Interviewer: What surface of the target does the binder cover?

Designer: A helix, the edge of a neighbouring beta sheet and nearby loops on an endonuclease from Candidatus Berkelbacteria. All structures and effects here come from comparing computed models of the interface, not from measurement.

Interviewer: The target sequence is: MAYIIYVLKSERNGNLYIGFTSDLQRRVNEHNLGQNKSTKAFRPYKIVYTKIAYSRKEARIIEKKLKSGYLRDQLKKLK

The starting antibody Fv is: VH: QVQLKESGPGLVQPSQTLSLTCTVSGFSLTNTIDNWVRQATGRGLEWMGGVFLVGDALYNSALKSRLTITRDTSKSQVFLKMHSLQSEDTATYYCARFIFMTSGQGSRMDAWGQGTTVTVSS VL: DIQMTQSPASLSASLGETVTIECRASEDIRKYLAWYQQKPGKSPQLLIYNANNLETGVPSRFSGSGSGTQYSLKINSLQSEDVASYFCQHYFRFPYTFGGGTKLELK

Here is the predicted structure of the unmutated complex.
Amino acid sequence: MAYIIYVLKSERNGNLYIGFTSDLQRRVNEHNLGQNKSTKAFRPYKIVYTKIAYSRKEARIIEKKLKSGYLRDQLKKLK
Amino acid sequence: QVQLKESGPGLVQPSQTLSLTCTVSGFSLTNTIDNWVRQATGRGLEWMGGVFLVGDALYNSALKSRLTITRDTSKSQVFLKMHSLQSEDTATYYCARFIFMTSGQGSRMDAWGQGTTVTVSS
Amino acid sequence: DIQMTQSPASLSASLGETVTIECRASEDIRKYLAWYQQKPGKSPQLLIYNANNLETGVPSRFSGSGSGTQYSLKINSLQSEDVASYFCQHYFRFPYTFGGGTKLELK
Repeated sequence: MAYIIYVLKSERNGNLYIGFTSDLQRRVNEHNLGQNKSTKAFRPYKIVYTKIAYSRKEARIIEKKLKSGYLRDQLKKLK
Repeated sequence: QVQLKESGPGLVQPSQTLSLTCTVSGFSLTNTIDNWVRQATGRGLEWMGGVFLVGDALYNSALKSRLTITRDTSKSQVFLKMHSLQSEDTATYYCARFIFMTSGQGSRMDAWGQGTTVTVSS
Repeated sequence: DIQMTQSPASLSASLGETVTIECRASEDIRKYLAWYQQKPGKSPQLLIYNANNLETGVPSRFSGSGSGTQYSLKINSLQSEDVASYFCQHYFRFPYTFGGGTKLELK
């Protein structure tokens, strides 16, 4: 099963949210409809990066790497 | 003005590699997927795959073993390469934009190119 | 993959009639469904998204309805320019698959 690791950037303050899902369209809608506590306050968000994994374990490894200081700093520069 | 235009060869031989280009203009590439969809004559539409601005390509599992979708953002171009062509690959090939809406409206595939016809000789 | 089954495969109707085209998904797609019109020799054009939202510029005689696994496209007061093939598509999760299409002709 394919999982999509995704990075959202707030259009209000530039904050990043990093997650993964098998259902990207629905998940992004949930974020922008205010159904996630972590992203609710600074909606709306846009997708600025994606990566594909073919297992949940691989998706978690990639998610963790993207949350690192170096990669997170690079992701903040994406418009 | 959102525009997408496909280009490539009209006729190819079996077992050869298909190379197509989609040239896009008039929209920000953030929050979008550039997709390839094909249609055999008198047949339905088949989603082949798509690519984000920064990220991996996504593929139809039936085509994944011989399909590569890439992009050159500096030229606003998306590419399709498909190996090992057979007569069943004869179709019109479209590129199309799927946009993720950030507020109000839902996501949708709202813009299509004119298509390019590819015939695989028998 | 989510399979989309469209019916009928072809349809003949007279000017002014109301026609309905059906689309069934193999699982609940939560209204993440679009309808497209493809006139002969042309590329598809979006008519309806999210099951019942008209895309800008689409005549109001087109409407969509449904939920879960069952969806319909309705064309009220058929016009000659509505001669086309119609396709549904889900976008609930990848891959975003299409129905087999419905060819609409005038009697």

How do they meet?

Designer: Heavy CDR-H2 lies along the sheet edge, while CDR-H3 and the light chain meet the helix around target Q25 and R26. Numbering is sequential along each chain. Binder residues are marked heavy or light; all others are the target's.

Interviewer: We begin with heavy S103->R, where serine grazes P44, and light R30->Y, where arginine lies against R26. Upgrade or downgrade?

Designer: A predicted upgrade, and this becomes the current lead. Heavy R103 reaches N32 and P44, and light Y30 rests on R26. Keeping that contact without pairing like charges probably helps, though either mutation could be responsible.

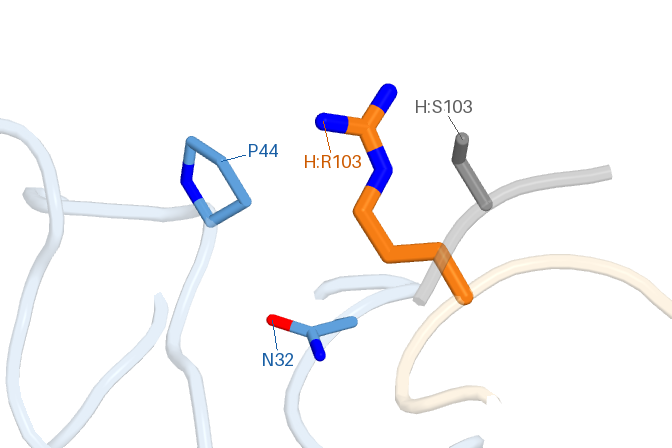
Heavy S103->R near target N32 and P44, with the old binder overlaid on the new pose, the old side chain gray, the new orange and target residues blue. The close-ups each come from a single predicted structure, whose polar contacts are dashed; the discussion ignores those that don't recur across predictions.

Interviewer: Next come heavy F100->W and heavy T102->W. The phenylalanine contacts L24, Q25 and I47; the threonine meets V28 and I47, with a backbone hydrogen bond to N32. The binding consequence?

Designer: Decline, and a large predicted one. No reliable pose emerges. Two bulky indoles may overfill the space between helix and strand.

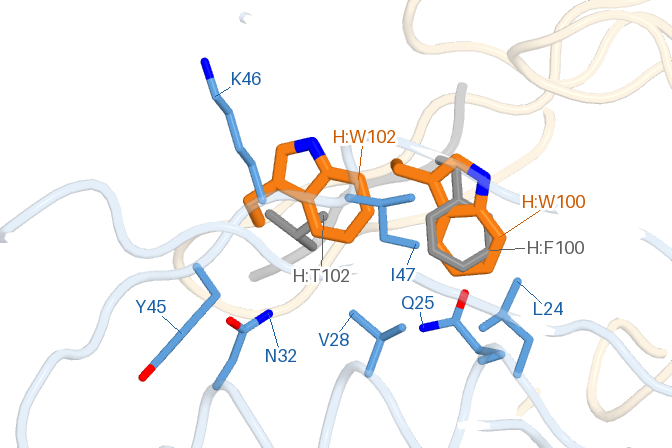
Heavy T102->W and F100->W among target L24, Q25, V28, N32 and I47.

Interviewer: Categorise heavy N31->Q with heavy S107->N. The asparagine now lacks a steady contact, and the serine hydrogen-bonds to Q25.

Designer: Strongly affinity-reducing, by prediction. The binder cannot be placed with confidence. Both side chains lengthen, and I suspect the space beside Q25 suits a short one.

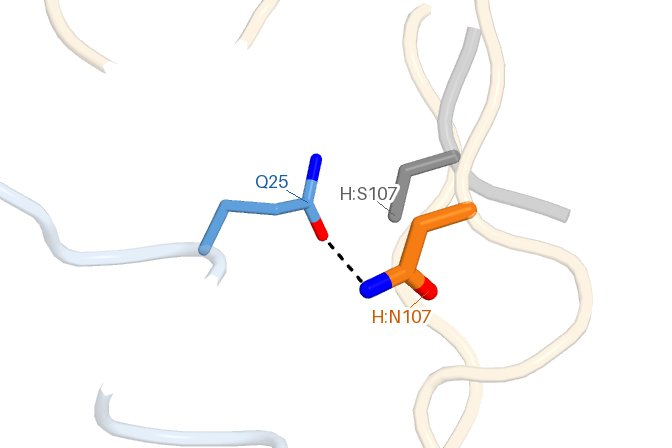
Heavy S107->N beside target Q25.

Interviewer: Light Y30->F and light R93->T change residues touching R26 and S22, respectively. Does binding rise?

Designer: No, it is predicted to fall. The pose shifts: light F30 moves to L33, light T93 meets R26, and heavy D56 loses its salt bridge to K51. The tyrosine hydroxyl or the long arginine may help position the light chain.

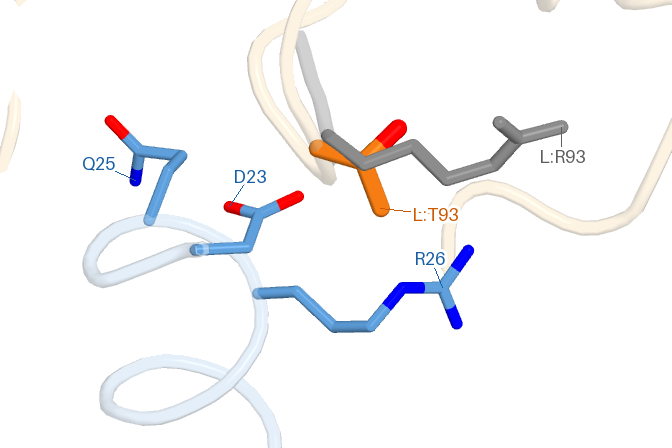
Light R93->T near target D23, Q25 and R26, with the old binder overlaid on the new pose.

Interviewer: Heavy L58 nestles against A2, I52 and Y54, and light Y30 against R26. Do heavy L58->F and light Y30->N leave affinity intact?

Designer: No, modelled affinity drops. Heavy F58 retains only I52, and light N30 finds no lasting partner. Branched leucine probably fits that patch better than a flat ring, while asparagine offers R26 little surface.

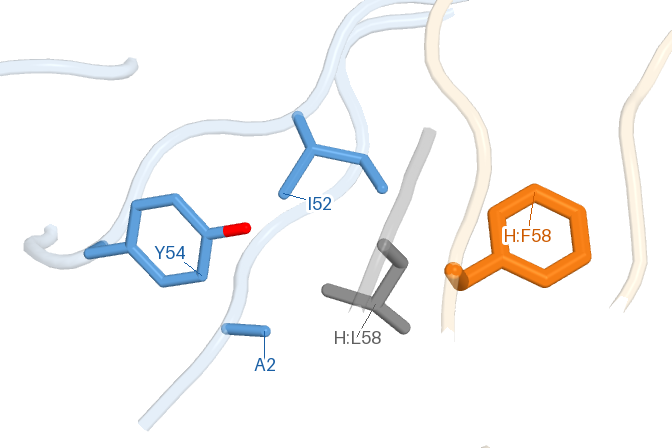
Heavy L58->F beside target A2, I52 and Y54.

Interviewer: Now heavy M101->P and light F92->G. The methionine's backbone hydrogen-bonds to Q25; the phenylalanine covers D23 and R26. Is that an upgrade or a downgrade?

Designer: A computed upgrade, so both join the current lead. Heavy P101 only brushes N32, and light G92 skims the start of the helix. Elsewhere, heavy F52 gains I52 and heavy L53 gains V48, although the K51 salt bridge goes. Stiffening CDR-H3 or removing a bulky ring may let the binder settle differently.

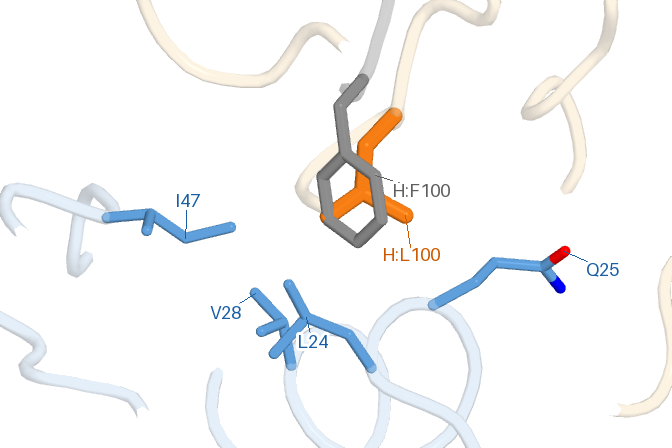
Interviewer: Placed between those two rounds, and so compared with the earlier lead that still has heavy M101 and light F92, is heavy F100->L with light Y30->R. The old rings meet L24, Q25 and I47, and R26, respectively. In one word?

Designer: Decline, predicted to be steep, with no dependable pose, so neither is carried forward. Leucine may underfill the phenylalanine's site, and arginine puts positive charge back beside R26.

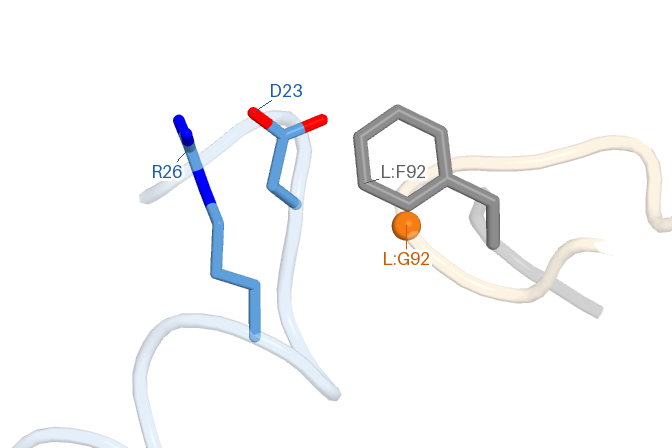
Light F92->G near target D23 and R26.

Interviewer: Back to the current lead. Heavy R103 now forms a salt bridge with E11 and touches P44, while light G92 skims the helix start. Does binding rise after heavy R103->K and light G92->S?

Designer: No, computed binding falls. Heavy K103 holds no steady contact, and light S92 only grazes D23 and Q25. Charge alone seems insufficient; arginine's longer reach and forked tip may matter, though the serine could also cost something.

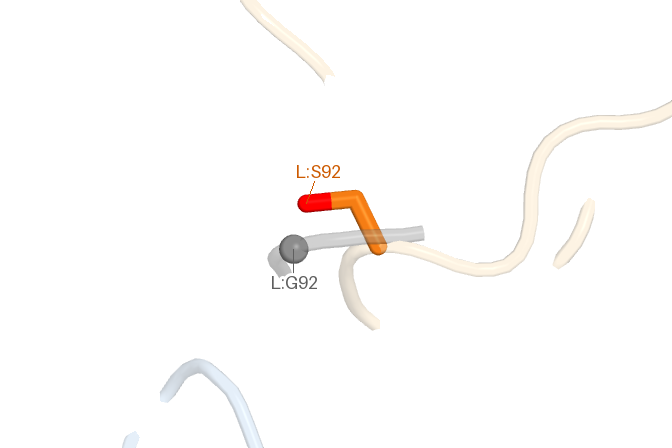
Light G92->S, with no target residue close enough to draw.

Interviewer: Heavy D56 touches I52 and hydrogen-bonds to its backbone; heavy F100 contacts L24, Q25, V28 and I47. Is affinity intact after heavy D56->E and heavy F100->W?

Designer: No, predicted affinity drops sharply, and the pose is unresolved. Tryptophan at heavy 100 again accompanies a large loss, which suggests crowding, but this round cannot judge the glutamate separately.

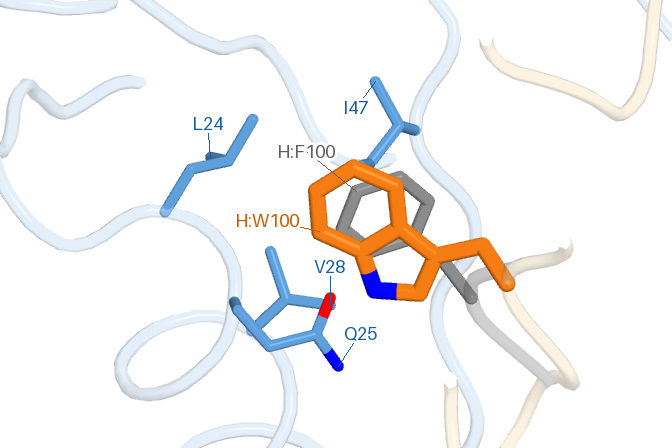
Heavy F100->W among target L24, Q25, V28 and I47.

Interviewer: Take heavy F52->S, heavy L53->F and light Y32->D. Heavy F52 meets I4, L24 and I52; heavy L53 runs along I47 to T50, with a backbone hydrogen bond to T50; light Y32 touches R26 and N29. Upgrade or downgrade?

Designer: A large predicted downgrade, without a trustworthy pose. Removing two contacting rings while enlarging the leucine plausibly spoils the fit to both sheet and helix.

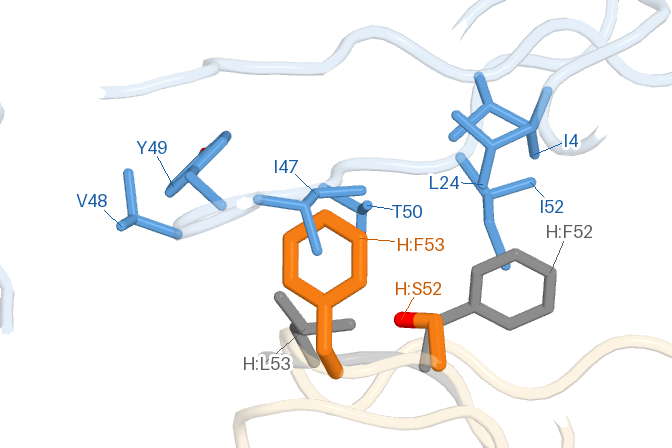
Heavy L53->F and F52->S near target I4, L24, I47 to T50 and I52, with the variant overlaid on the earlier pose.

Interviewer: Heavy A57 brushes I52 and Y54, while light Y96 leans on Q25 and hydrogen-bonds to it. A verdict on heavy A57->P with light Y96->F?

Designer: Decline, as modelled. Light F96 scarcely reaches Q25, heavy P57 only brushes I52, and heavy F52 leaves I4 and I52. Losing the hydroxyl that bonds to Q25 is a likely cost, though proline may also disturb CDR-H2.

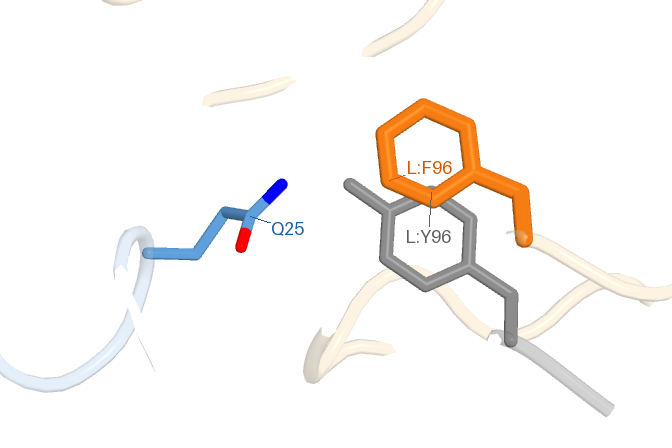
Light Y96->F beside target Q25.

Interviewer: How would you categorise heavy N31->Q with heavy F100->R? The asparagine now hydrogen-bonds to the I47 backbone, and the ring sits among L24, Q25, V28 and I47.

Designer: Affinity-reducing, by a wide predicted margin. There is no convincing pose to inspect, but burying a charge among mostly nonpolar residues is probably costly.

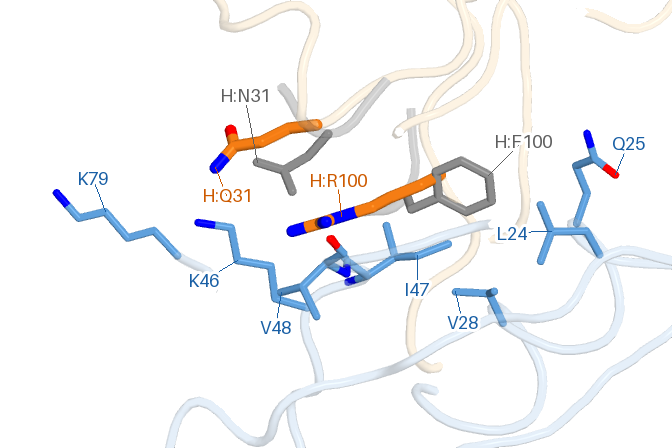
Heavy F100->R and N31->Q near target L24, Q25, V28, K46 and I47, with the variant overlaid on the earlier pose.

Interviewer: Heavy L53->Y, light Y30->R and light Y96->W alter the partners of I47 to T50, R26 and Q25, respectively. Does binding rise?

Designer: No, it is expected to fall a long way. Heavy Y53 loses hold of the strand, light R30 faces the like charge of R26, and light W96 touches Q25 without the hydrogen bond. Each could contribute.

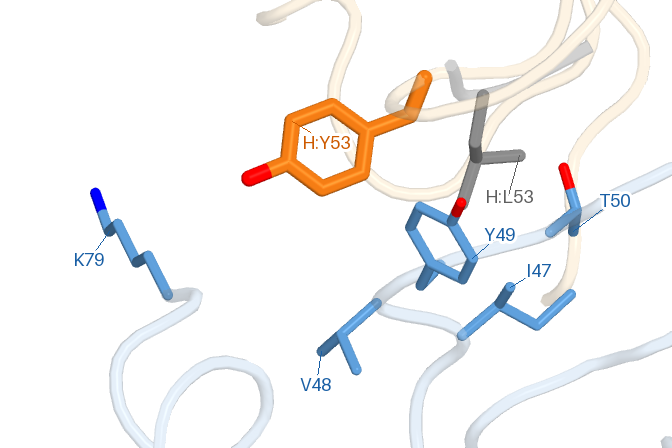
Heavy L53->Y near target I47 to T50 and K79.

Interviewer: Does affinity survive heavy A57->N and light Y30->T? The alanine lies loosely by I52 and Y54, and the tyrosine against R26.

Designer: No, computed affinity drops heavily, and the binder's placement is uncertain. Threonine probably cannot replace tyrosine's broad contact with R26, although the asparagine may share the blame.

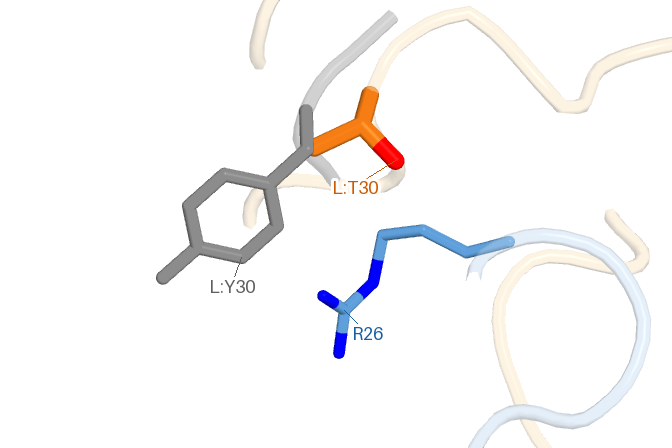
Light Y30->T beside target R26.

Interviewer: Heavy T102 now touches E11, P44 and K46, and heavy G104 has no regular partner. Are heavy T102->Y and heavy G104->N an upgrade or a downgrade?

Designer: Neither; a predicted sideways move, so the current lead stays. Heavy Y102 keeps E11 and K46 and adds a hydrogen bond to E11, while heavy N104 grazes N29 and L33. Heavy L53 loses I47 and V48, perhaps cancelling any gain.

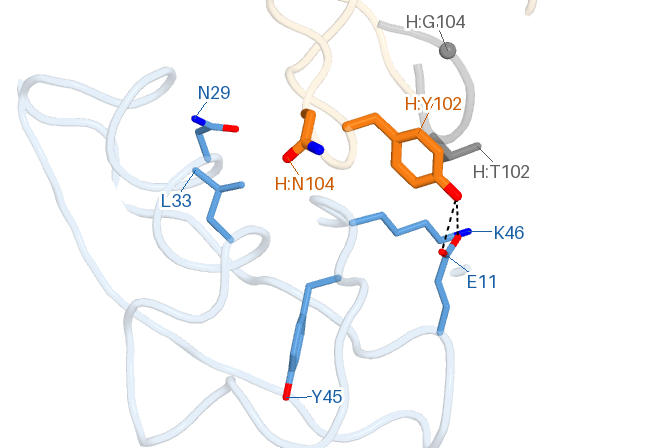
Heavy T102->Y and G104->N near target E11, N29, L33 and K46, with the old binder overlaid on the new pose.

Interviewer: Give me a word for heavy I33->L with heavy G106->P. The isoleucine just reaches L24 and Q25, and the glycine just reaches N29.

Designer: Decline, a large one in the prediction. Neither new residue makes steady contact, and heavy L53 loses its backbone bond to T50. Such faint original contacts hardly explain the size; altered loop shape might.

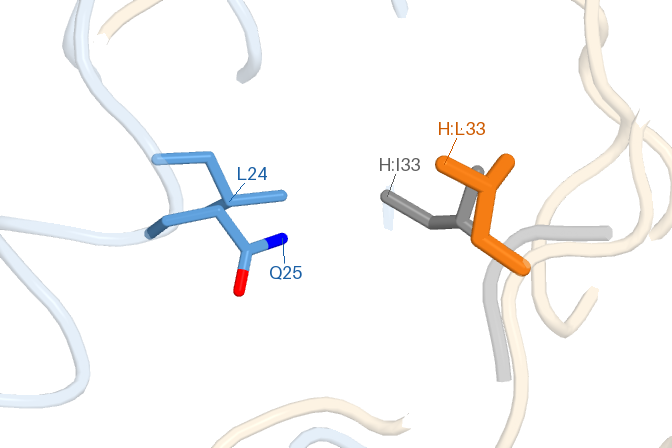
Heavy I33->L near target L24 and Q25.

Interviewer: Categorise heavy V54->S, heavy D56->E and heavy T102->Y. The valine touches Y49, the aspartate bonds to the I52 backbone, and the threonine meets E11, P44 and K46.

Designer: Affinity-enhancing, by prediction, and all three enter the current lead. Heavy S54 keeps Y49 and hydrogen-bonds to the T50 backbone. Heavy E56 keeps the I52 bond and forms a salt bridge with K51, while heavy Y102 hydrogen-bonds to E11. Better polar pairing probably helps, though no mutation is isolated. Glutamate's success in this company also points to heavy F100->W as the problem in their shared round.

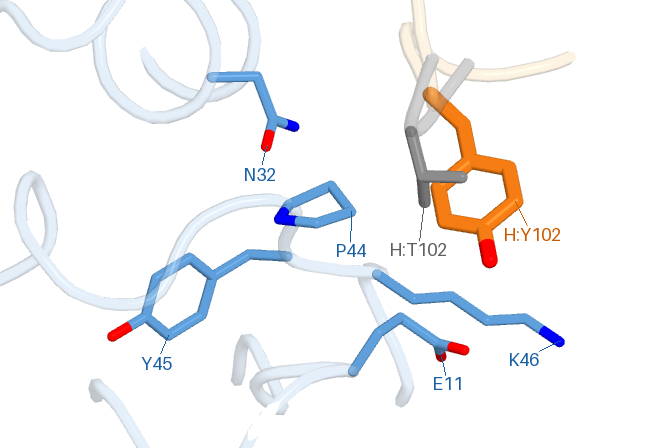
Heavy T102->Y among target E11, N32, P44, Y45 and K46.

Interviewer: Which design is best overall?

Designer: That one, predicted to bind far better than the start, with moderate confidence in its interface. It carries heavy S54, E56, P101, Y102 and R103, plus light Y30 and G92.

Its sequence is: VH: QVQLKESGPGLVQPSQTLSLTCTVSGFSLTNTIDNWVRQATGRGLEWMGGVFLSGEALYNSALKSRLTITRDTSKSQVFLKMHSLQSEDTATYYCARFIFPYRGQGSRMDAWGQGTTVTVSS VL: DIQMTQSPASLSASLGETVTIECRASEDIYKYLAWYQQKPGKSPQLLIYNANNLETGVPSRFSGSGSGTQYSLKINSLQSEDVASYFCQHYGRFPYTFGGGTKLELK

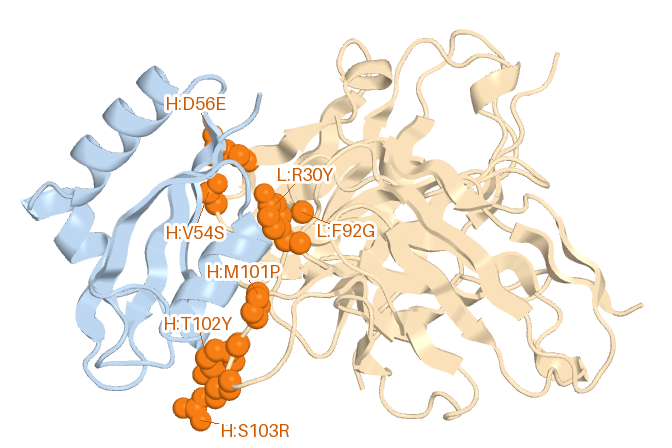
The final complex, with the target pale blue, the binder pale orange and side chains that differ from the start as orange spheres.

Interviewer: What does this target want from a binder?

Designer: The mutations come in groups, so individual preferences are inferences. Along the sheet, the predictions favor hydrophobic heavy F52, L53 and L58, with small polar heavy S54 and acidic heavy E56 bonding to the target backbone, the latter also pairing with K51. Between helix and strand they favor phenylalanine at heavy 100. Target Q25 suits the hydroxyls of heavy S107 and light Y96, R26 suits tyrosines at light 30 and 32, and E11 suits heavy Y102 and R103. Proline at heavy 101 and glycine at light 92 are favored together.

They disfavor positive charge facing R26, aromatic replacements for the heavy-chain leucines on the sheet, tryptophan, leucine or arginine at heavy 100, and removing the hydroxyls that meet Q25.